The target was an AraC-type arabinose-binding/dimerisation domain-containing protein from Acidobacteriota. Its binding site combined strands with neighbouring loops, and the binder was a 115-residue nanobody.

Target sequence: MRSAAQSPFKVTHGAWGGLRPTELGERIQLRHLRGGASQACWLTMGAGSKVSTPGVAAECIVTVIEGRLTCLVLGNELQLLPTHHALIPPHVPFLLRAAGRTSATVLLHCSSTLPEWPELQAE

Starting nanobody: EVQLVESGGGLVQAGESLRLSCAASGSTSRIFLMGWYRQPPGKQREGVAAITSRGYTFYAESVKGRFAISKANAKNTVYLQMNSLRPEDTAVYYCKVLTTSDEYWGQGTQVTVSS

Co-folded model of the target and the binder:
């Protein structure tokens, strides 16, 4: 006697633009994709805008999709261009700034089973 | 703005201890991290130790077991206890703070360790 089993073939897909944005302060939109074991945030940051976090309980990967990003982390000031990345250790705070006169698009990814992500604050 | 004041530097013999302190004032409500960085003579600035608002600590490998960072949250003050000092620890030590909006650096305090 066996009851129903869950299907292993379900795949979620789509375009980032199809996800509902959340406004994070003025001129910042975030789109959040949350799975069972990982999470990602697509950030659209207006020129000069800032986003920060006190850190998460997992490694965090910051990837620049478009624009120029300044990342302040552990006393480093990183200048990141499209395709550049930063791998940030667990619990480390960081601040992202859309540098220069243009907007920036940033993908934040974290592998976490904990509900702490994202604690993003706009300035 | 955040203002940082370091103190506690000085001249000591190898094997002795010093305690650095850094008090933050001004717009301090959004501090995420306080830490210590040092610049040895003729070298680039390097990280020494940091503590987050949630209490996580980070240390350079060269100071693990000898240095301890701590904070007094009510005073927005971070301390660096430096034990078993060596001549290679000679440097200007800078306090740094990361807030939700920017980072801020202190003026630095000299630590000199003679053999």
């Amino acid at each position: 006697m066996r009851s129903a089993a869950q299907s292993p073939f379900k795949v979620t897909h789509g375009a980032w633009g199809g996800l509902r944005p959340t406004e994070l302060g003025e001129r910042i939109q975030l789109r959040h994709l949350r799975g069972g074991a990982s999470q990602a945030c697509w950030l659209t940051m207006g020129a000069g805008s800032k986003v920060s976090t006190p850190g998460v309980a997992a490694e965090c990967i910051v990837t620049v999709i478009e624009g120029r990003l300044t990342c302040l982390v552990l006393g480093n000031e990183l200048q990141l261009l499209p395709t550049h990345h930063a791998l940030i250790p667990p619990h480390v705070p960081f601040l992202l700034r859309a540098a220069g006169r243009t907007s920036a698009t940033v993908l934040l990814h974290c592998s976490s089973t904990l509900p702490e992500w994202p604690e993003l604050q706009a300035e | 703005e955040v203002q940082l004041v370091e103190s506690g530097g000085g001249l000591v013999q190898a094997g002795e201890s010093l305690r650095l302190s850094c008090a933050a004032s001004g717009s301090t409500s959004r501090i995420f991290l306080m830490g210590w960085y040092r610049q040895p003579p003729g070298k680039q600035r390097e990280g020494v130790a940091a503590i987050t608002s949630r209490g996580y600590t980070f240390y350079a490998e060269s100071v693990k077991g000898r240095f301890a960072i701590s904070k007094a949250n009510a005073k927005n003050t971070v301390y660096l206890q430096m034990n078993s000092l060596r001549p290679e620890d000679t440097a200007v030590y800078y306090c740094k703070v990361l807030t939700t909006s920017d980072e801020y650096w202190g003026q630095g305090t000299q630590v000199t360790v003679s053999s």

Numbering runs sequentially along each chain and follows no antibody scheme. The target site included nonpolar residues such as Pro54, Leu72, Leu74, Val92 and Pro93, along with the polar Lys50, His91, Glu119 and Glu123. All structures and outcomes came from computation, not experiment. Each step made one or two substitutions in the incumbent, the best design so far, and they were carried forward only if the design improved.

## Step 1: Arg54Ser

The predicted outcome of Arg54Ser in CDR2 was a greatly destabilized complex. Arginine had rested against target Pro54 and formed a salt bridge with target Glu119. The variant could not be placed reliably, but a short, neutral serine would probably supply neither interaction.

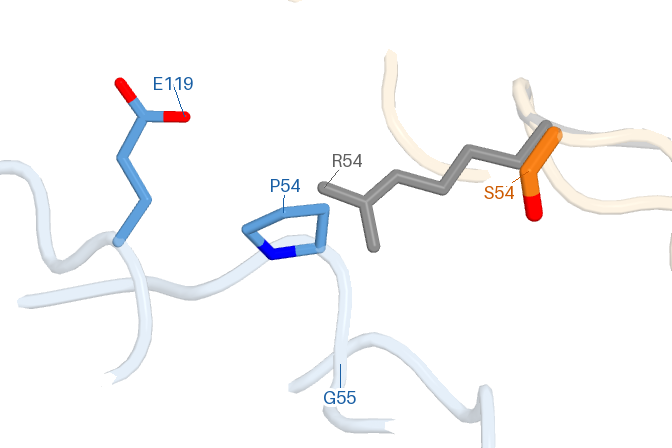
Arg54Ser near target Pro54, Gly55 and Glu119, with the old side chain gray, the new one orange and target residues blue. In every panel, a dashed line is a polar contact in that particular model; the discussion ignores those that don't recur across predictions.

## Step 2: Leu33Met

Leu33Met in CDR1 was expected to leave the binder about as able to bind as before. Leucine touched target Pro93, and the longer methionine also reached target Leu74. That extra contact brought no clear benefit, so leucine stayed.

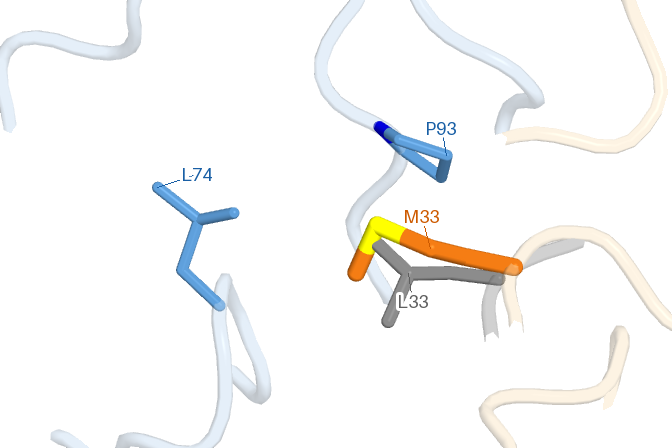
Leu33Met beside target Leu74 and Pro93.

## Step 3: Phe58Leu

Compared with the incumbent, the binder carrying Phe58Leu showed a large loss of predicted affinity. This CDR2 ring had lain against target Val92. No trustworthy arrangement emerged for leucine, which is also hydrophobic but may have been too small to cover the same surface.

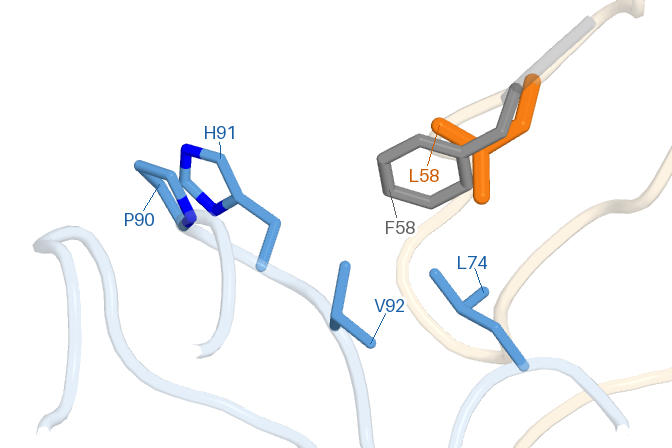
Phe58Leu with target Leu74, Pro90, His91 and Val92.

## Step 4: Phe32Trp/Tyr56Ser

The calculations flagged Phe32Trp/Tyr56Ser as probably looser than the incumbent. Phe32 in CDR1 had contacted target Ser52, Thr53, Pro54 and Pro93, while Tyr56 in CDR2 had packed against and hydrogen-bonded to target His91. The new geometry was uncertain, and either the enlarged ring or the deleted one could have been responsible.

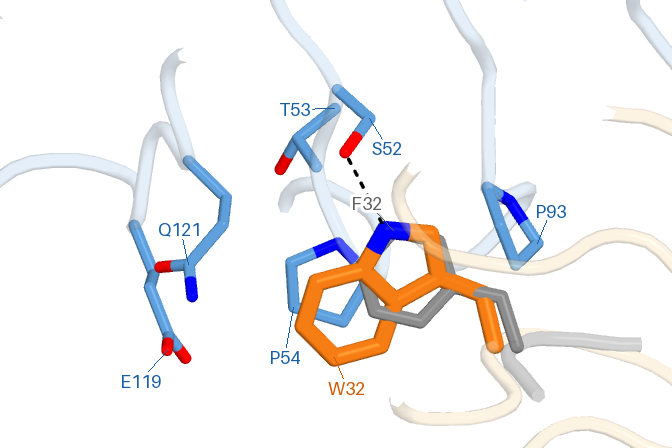
Phe32Trp near target Ser52, Thr53, Pro54 and Pro93.

## Step 5: Lys96Arg/Leu98Trp

Our calculations indicated that Lys96Arg/Leu98Trp strongly disfavored complex formation. In CDR3, Lys96 had touched target Gly75, and Leu98 had nestled against target Leu72 and Pro93. The larger replacements may have crowded the interface, but their contacts could not be established, nor their effects separated.

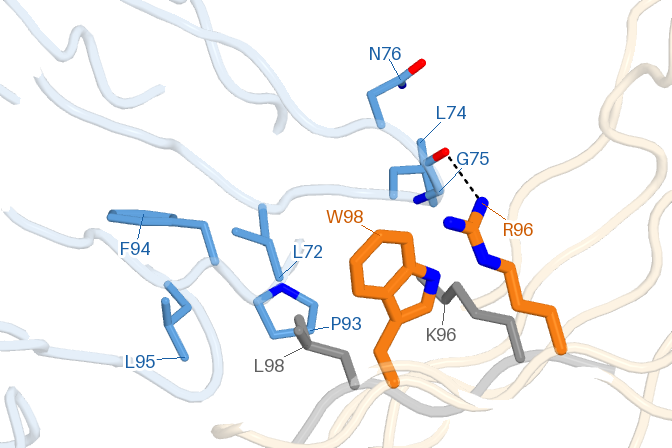
Lys96Arg/Leu98Trp near target Leu72, Gly75 and Pro93.

## Step 6: Arg54Tyr

Arg54Tyr produced much looser predicted binding than the incumbent, and no dependable placement. Tyrosine offered bulk that serine lacked, but no positive charge for target Glu119. Together, the two substitutions suggested that arginine's salt bridge mattered.

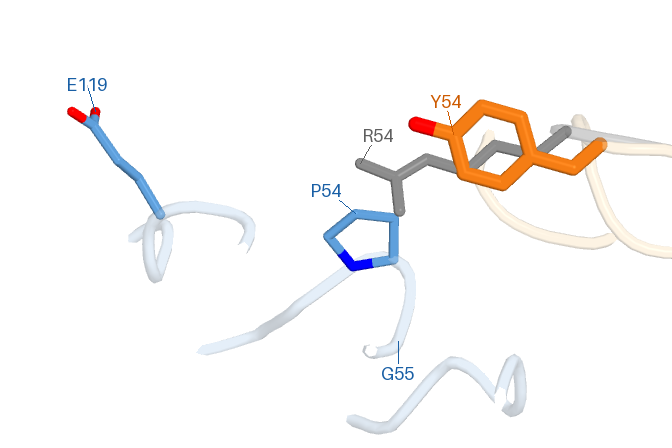
Arg54Tyr beside target Pro54, Gly55 and Glu119.

## Step 7: Phe32Leu

The computed outcome of Phe32Leu was a more stable complex. Leucine kept contact with target Pro54 and Pro93 but withdrew from target Ser52 and Thr53, and binder Thr100 lost its backbone hydrogen bond to target Ser52. These losses did not explain the gain, though a smaller side chain may have fitted the prolines more comfortably. The variant became the incumbent.

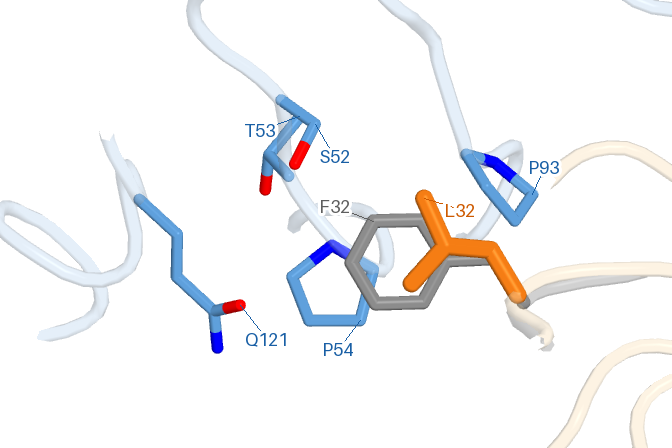
Phe32Leu among target Ser52, Thr53, Pro54 and Pro93.

## Step 8: Tyr56Phe

Tyr56Phe was predicted to leave binding ability essentially unchanged. In this incumbent, tyrosine leaned on target His91 without its earlier hydrogen bond, and phenylalanine did likewise. The hydroxyl therefore seemed dispensable, although tyrosine was retained.

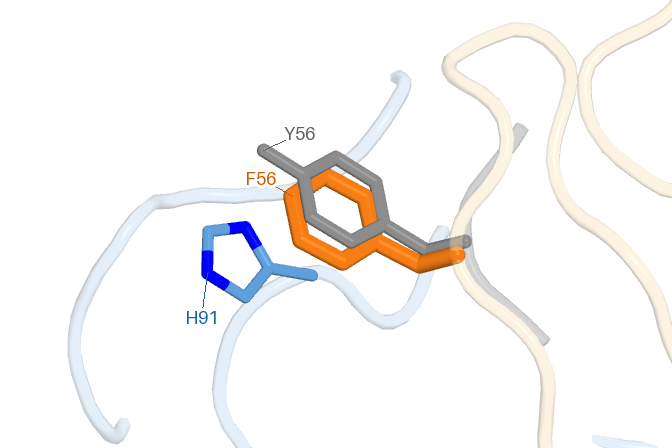
Tyr56Phe next to target His91.

## Step 9: Ser101Asn

Relative to the incumbent, the Ser101Asn binder showed no real change in modelled affinity. This CDR3 position kept its backbone hydrogen bond to target Lys50. Asparagine added a hydrogen bond to that lysine but left target Glu123, while binder Leu98 lost contact with target Phe94. The changes may have cancelled, and serine stayed.

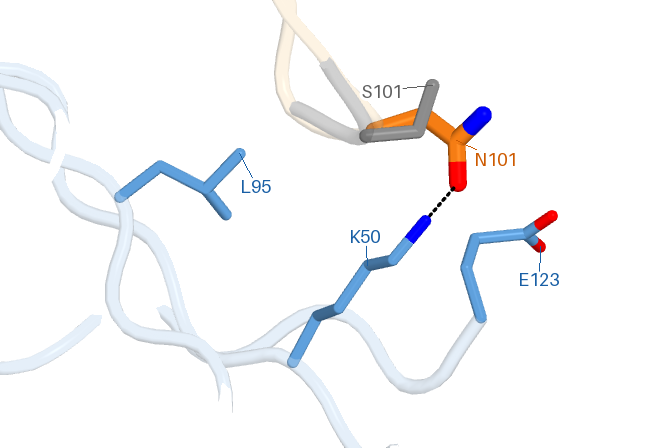
Ser101Asn with target Lys50, Leu95 and Glu123.

## Step 10: Tyr56Leu

Tyr56Leu was computed to be probably looser than the incumbent. Leucine still touched target His91, so contact alone did not account for the drop. Since phenylalanine had been tolerated, the histidine plausibly preferred a flat aromatic partner to a branched aliphatic one.

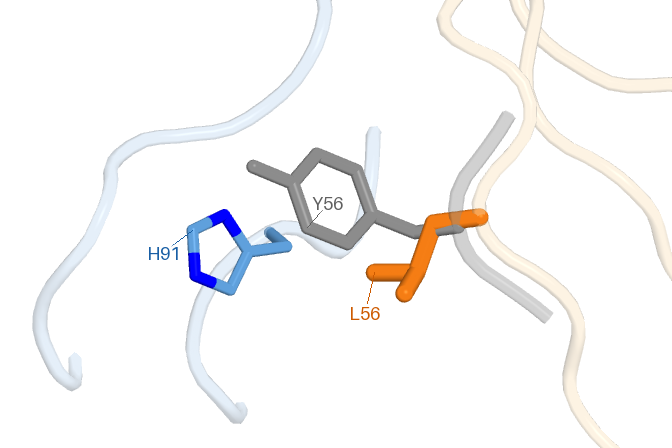
Tyr56Leu next to target His91.

## Step 11: Thr52Ser/Glu103Met

Our calculations indicated that Thr52Ser/Glu103Met favored complex formation. In CDR2, serine preserved threonine's contact with target Pro93. In CDR3, Glu103 had sat near the similarly negative target Glu77, whereas methionine packed against target Leu72 and Gly75. Binder Leu33 and Phe58 also reached target Leu74, and binder Lys96 hydrogen-bonded to the target Gly75 backbone, although binder Ser101 left target Glu123.

Relief of charge repulsion was a plausible cause, but neither substitution was tested alone. Both were carried forward.

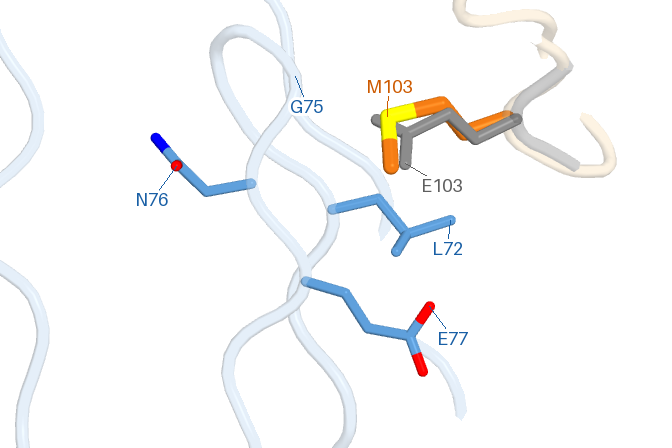
Glu103Met near target Leu72, Gly75 and Glu77.

## Step 12: Leu33Val/Phe58Val

Leu33Val/Phe58Val produced far looser modelled binding than the incumbent. Binder Leu33 had covered target Leu74 and Pro93, and binder Phe58 had spanned target Leu74, His91 and Val92. The variant had no reliable bound arrangement. Shortening both side chains probably left this largely nonpolar surface poorly covered.

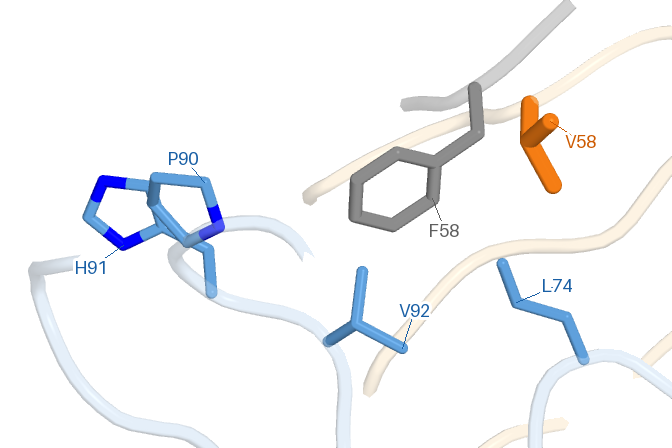
Phe58Val with target Leu74, His91 and Val92.

## Step 13: Ala50Thr/Thr100Gly

The predicted outcome of Ala50Thr/Thr100Gly was a less stable complex. Before and after, CDR2 position 50 only grazed target Leu74, and CDR3 position 100 only skimmed residues including target Ser52 and Leu95. Binder Arg30 gained hydrogen bonds to target Ser52 and Gln121 and a salt bridge with target Glu123. However, binder Phe58 and Leu98 lost contact with target Leu74 and Phe94, respectively. The lost packing may have outweighed the polar gains.

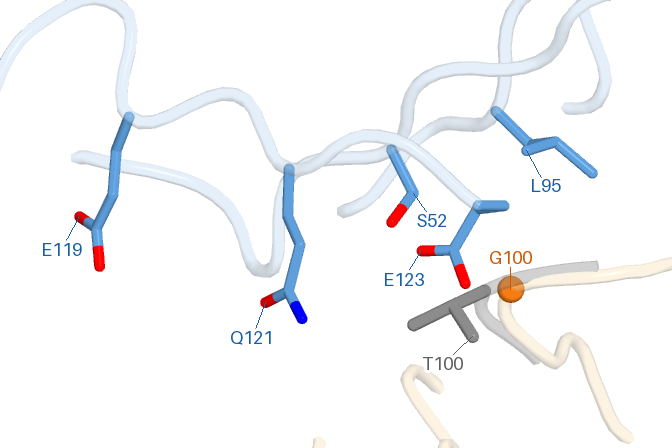
Thr100Gly near target Ser52, Leu95, Gln121 and Glu123.

## Step 14: Leu98Gln

Leu98Gln was expected to leave the binder much less able to bind. Leucine had contacted target Leu72, Pro93, Phe94 and Leu95. Glutamine kept only Leu72, adding a hydrogen bond to its backbone, and binder Phe58 lost target His91. Although binder Ser101 regained target Glu123, a polar amide apparently suited this hydrophobic patch poorly.

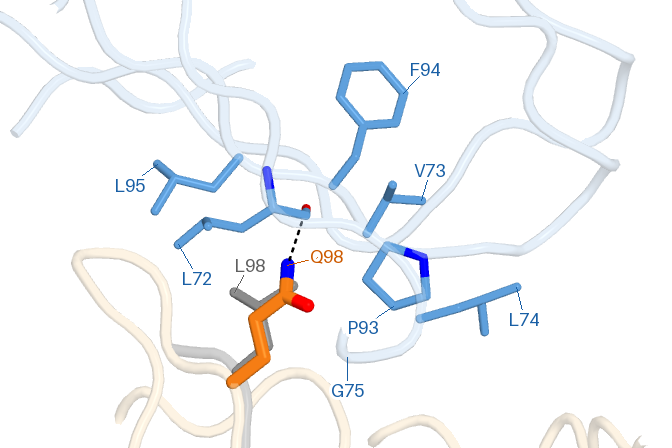
Leu98Gln among target Leu72, Pro93, Phe94 and Leu95.

## Step 15: Lys96Gly

Compared with the incumbent, the binder carrying Lys96Gly showed a gain in predicted affinity. Lysine had touched target Gly75 and hydrogen-bonded to its backbone. Glycine made no lasting contact, but binder framework residue Trp105 settled against that target residue. Binder Tyr37 lost its hydrogen bond to the target Leu74 backbone, and binder Met103 left target Leu72 and Gly75.

The contacts gave no clear explanation, though removing lysine may have eased crowding or the cost of burying a charge. Glycine joined the incumbent.

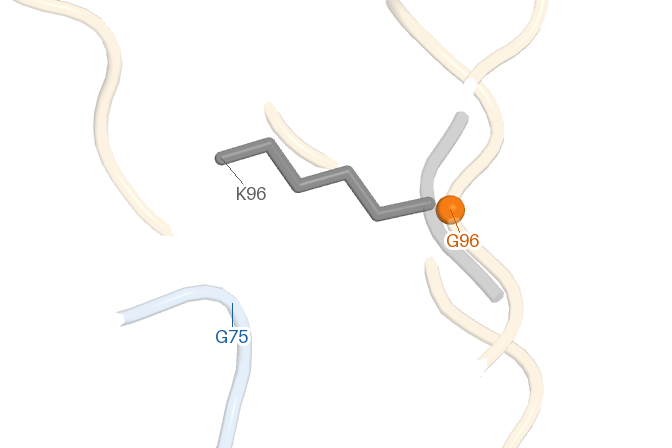
Lys96Gly beside target Gly75.

## Step 16: Ser101Tyr

Predicted binding for Ser101Tyr was flagged as probably indistinguishable from the incumbent's. Packing against target Glu123 passed to binder Thr100, while the backbone hydrogen bond to target Lys50 persisted. As with asparagine, reliance on the backbone could explain the tolerance. Serine remained.

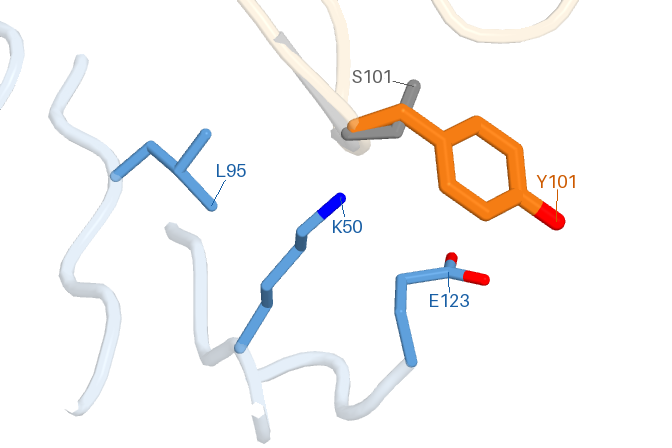
Ser101Tyr with target Lys50, Leu95 and Glu123.

## Step 17: Leu33Lys/Tyr56Phe

Leu33Lys/Tyr56Phe produced much looser computed binding than the incumbent. Lysine retained target Pro93 but lost target Leu74, while phenylalanine still met target His91. Tyr56Phe alone had been neutral in an earlier incumbent, so the likelier cause was lysine's charge against a nonpolar surface.

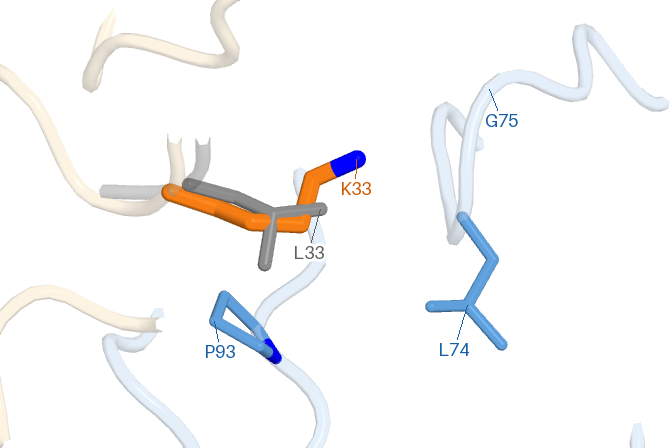
Leu33Lys near target Leu74, Gly75 and Pro93.

## The resulting design

The best design carried Phe32Leu/Thr52Ser/Lys96Gly/Glu103Met. It was predicted to bind far better than the starting nanobody, with a confidently modelled interface.

Final sequence: EVQLVESGGGLVQAGESLRLSCAASGSTSRILLMGWYRQPPGKQREGVAAISSRGYTFYAESVKGRFAISKANAKNTVYLQMNSLRPEDTAVYYCGVLTTSDMYWGQGTQVTVSS

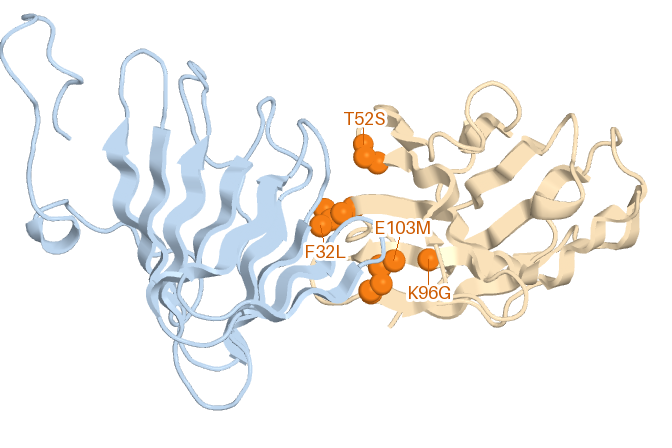
The final complex, with the target pale blue, the binder pale orange and side chains that differ from the start as orange spheres.

The predictions favored well-fitted hydrophobic coverage of the target surface around Leu72, Leu74, Val92 and Pro93. On the binder, that meant leucine at 32 and 98, leucine or methionine at 33, and phenylalanine at 58. They also favored an aromatic ring at binder position 56 against target His91, and arginine at 54 to pair with target Glu119.

Near target Gly75, which binder framework residues Tyr37 and Trp105 covered, the preference was for glycine at binder position 96. Methionine at 103 and serine at 52 were supported only as a pair, while position 101 tolerated varied side chains. The predictions argued against polar or charged residues on the hydrophobic patch, shrinking the binder's rings at 56 and 58, enlarging 96 and 98 together, and giving up the positive charge at 54.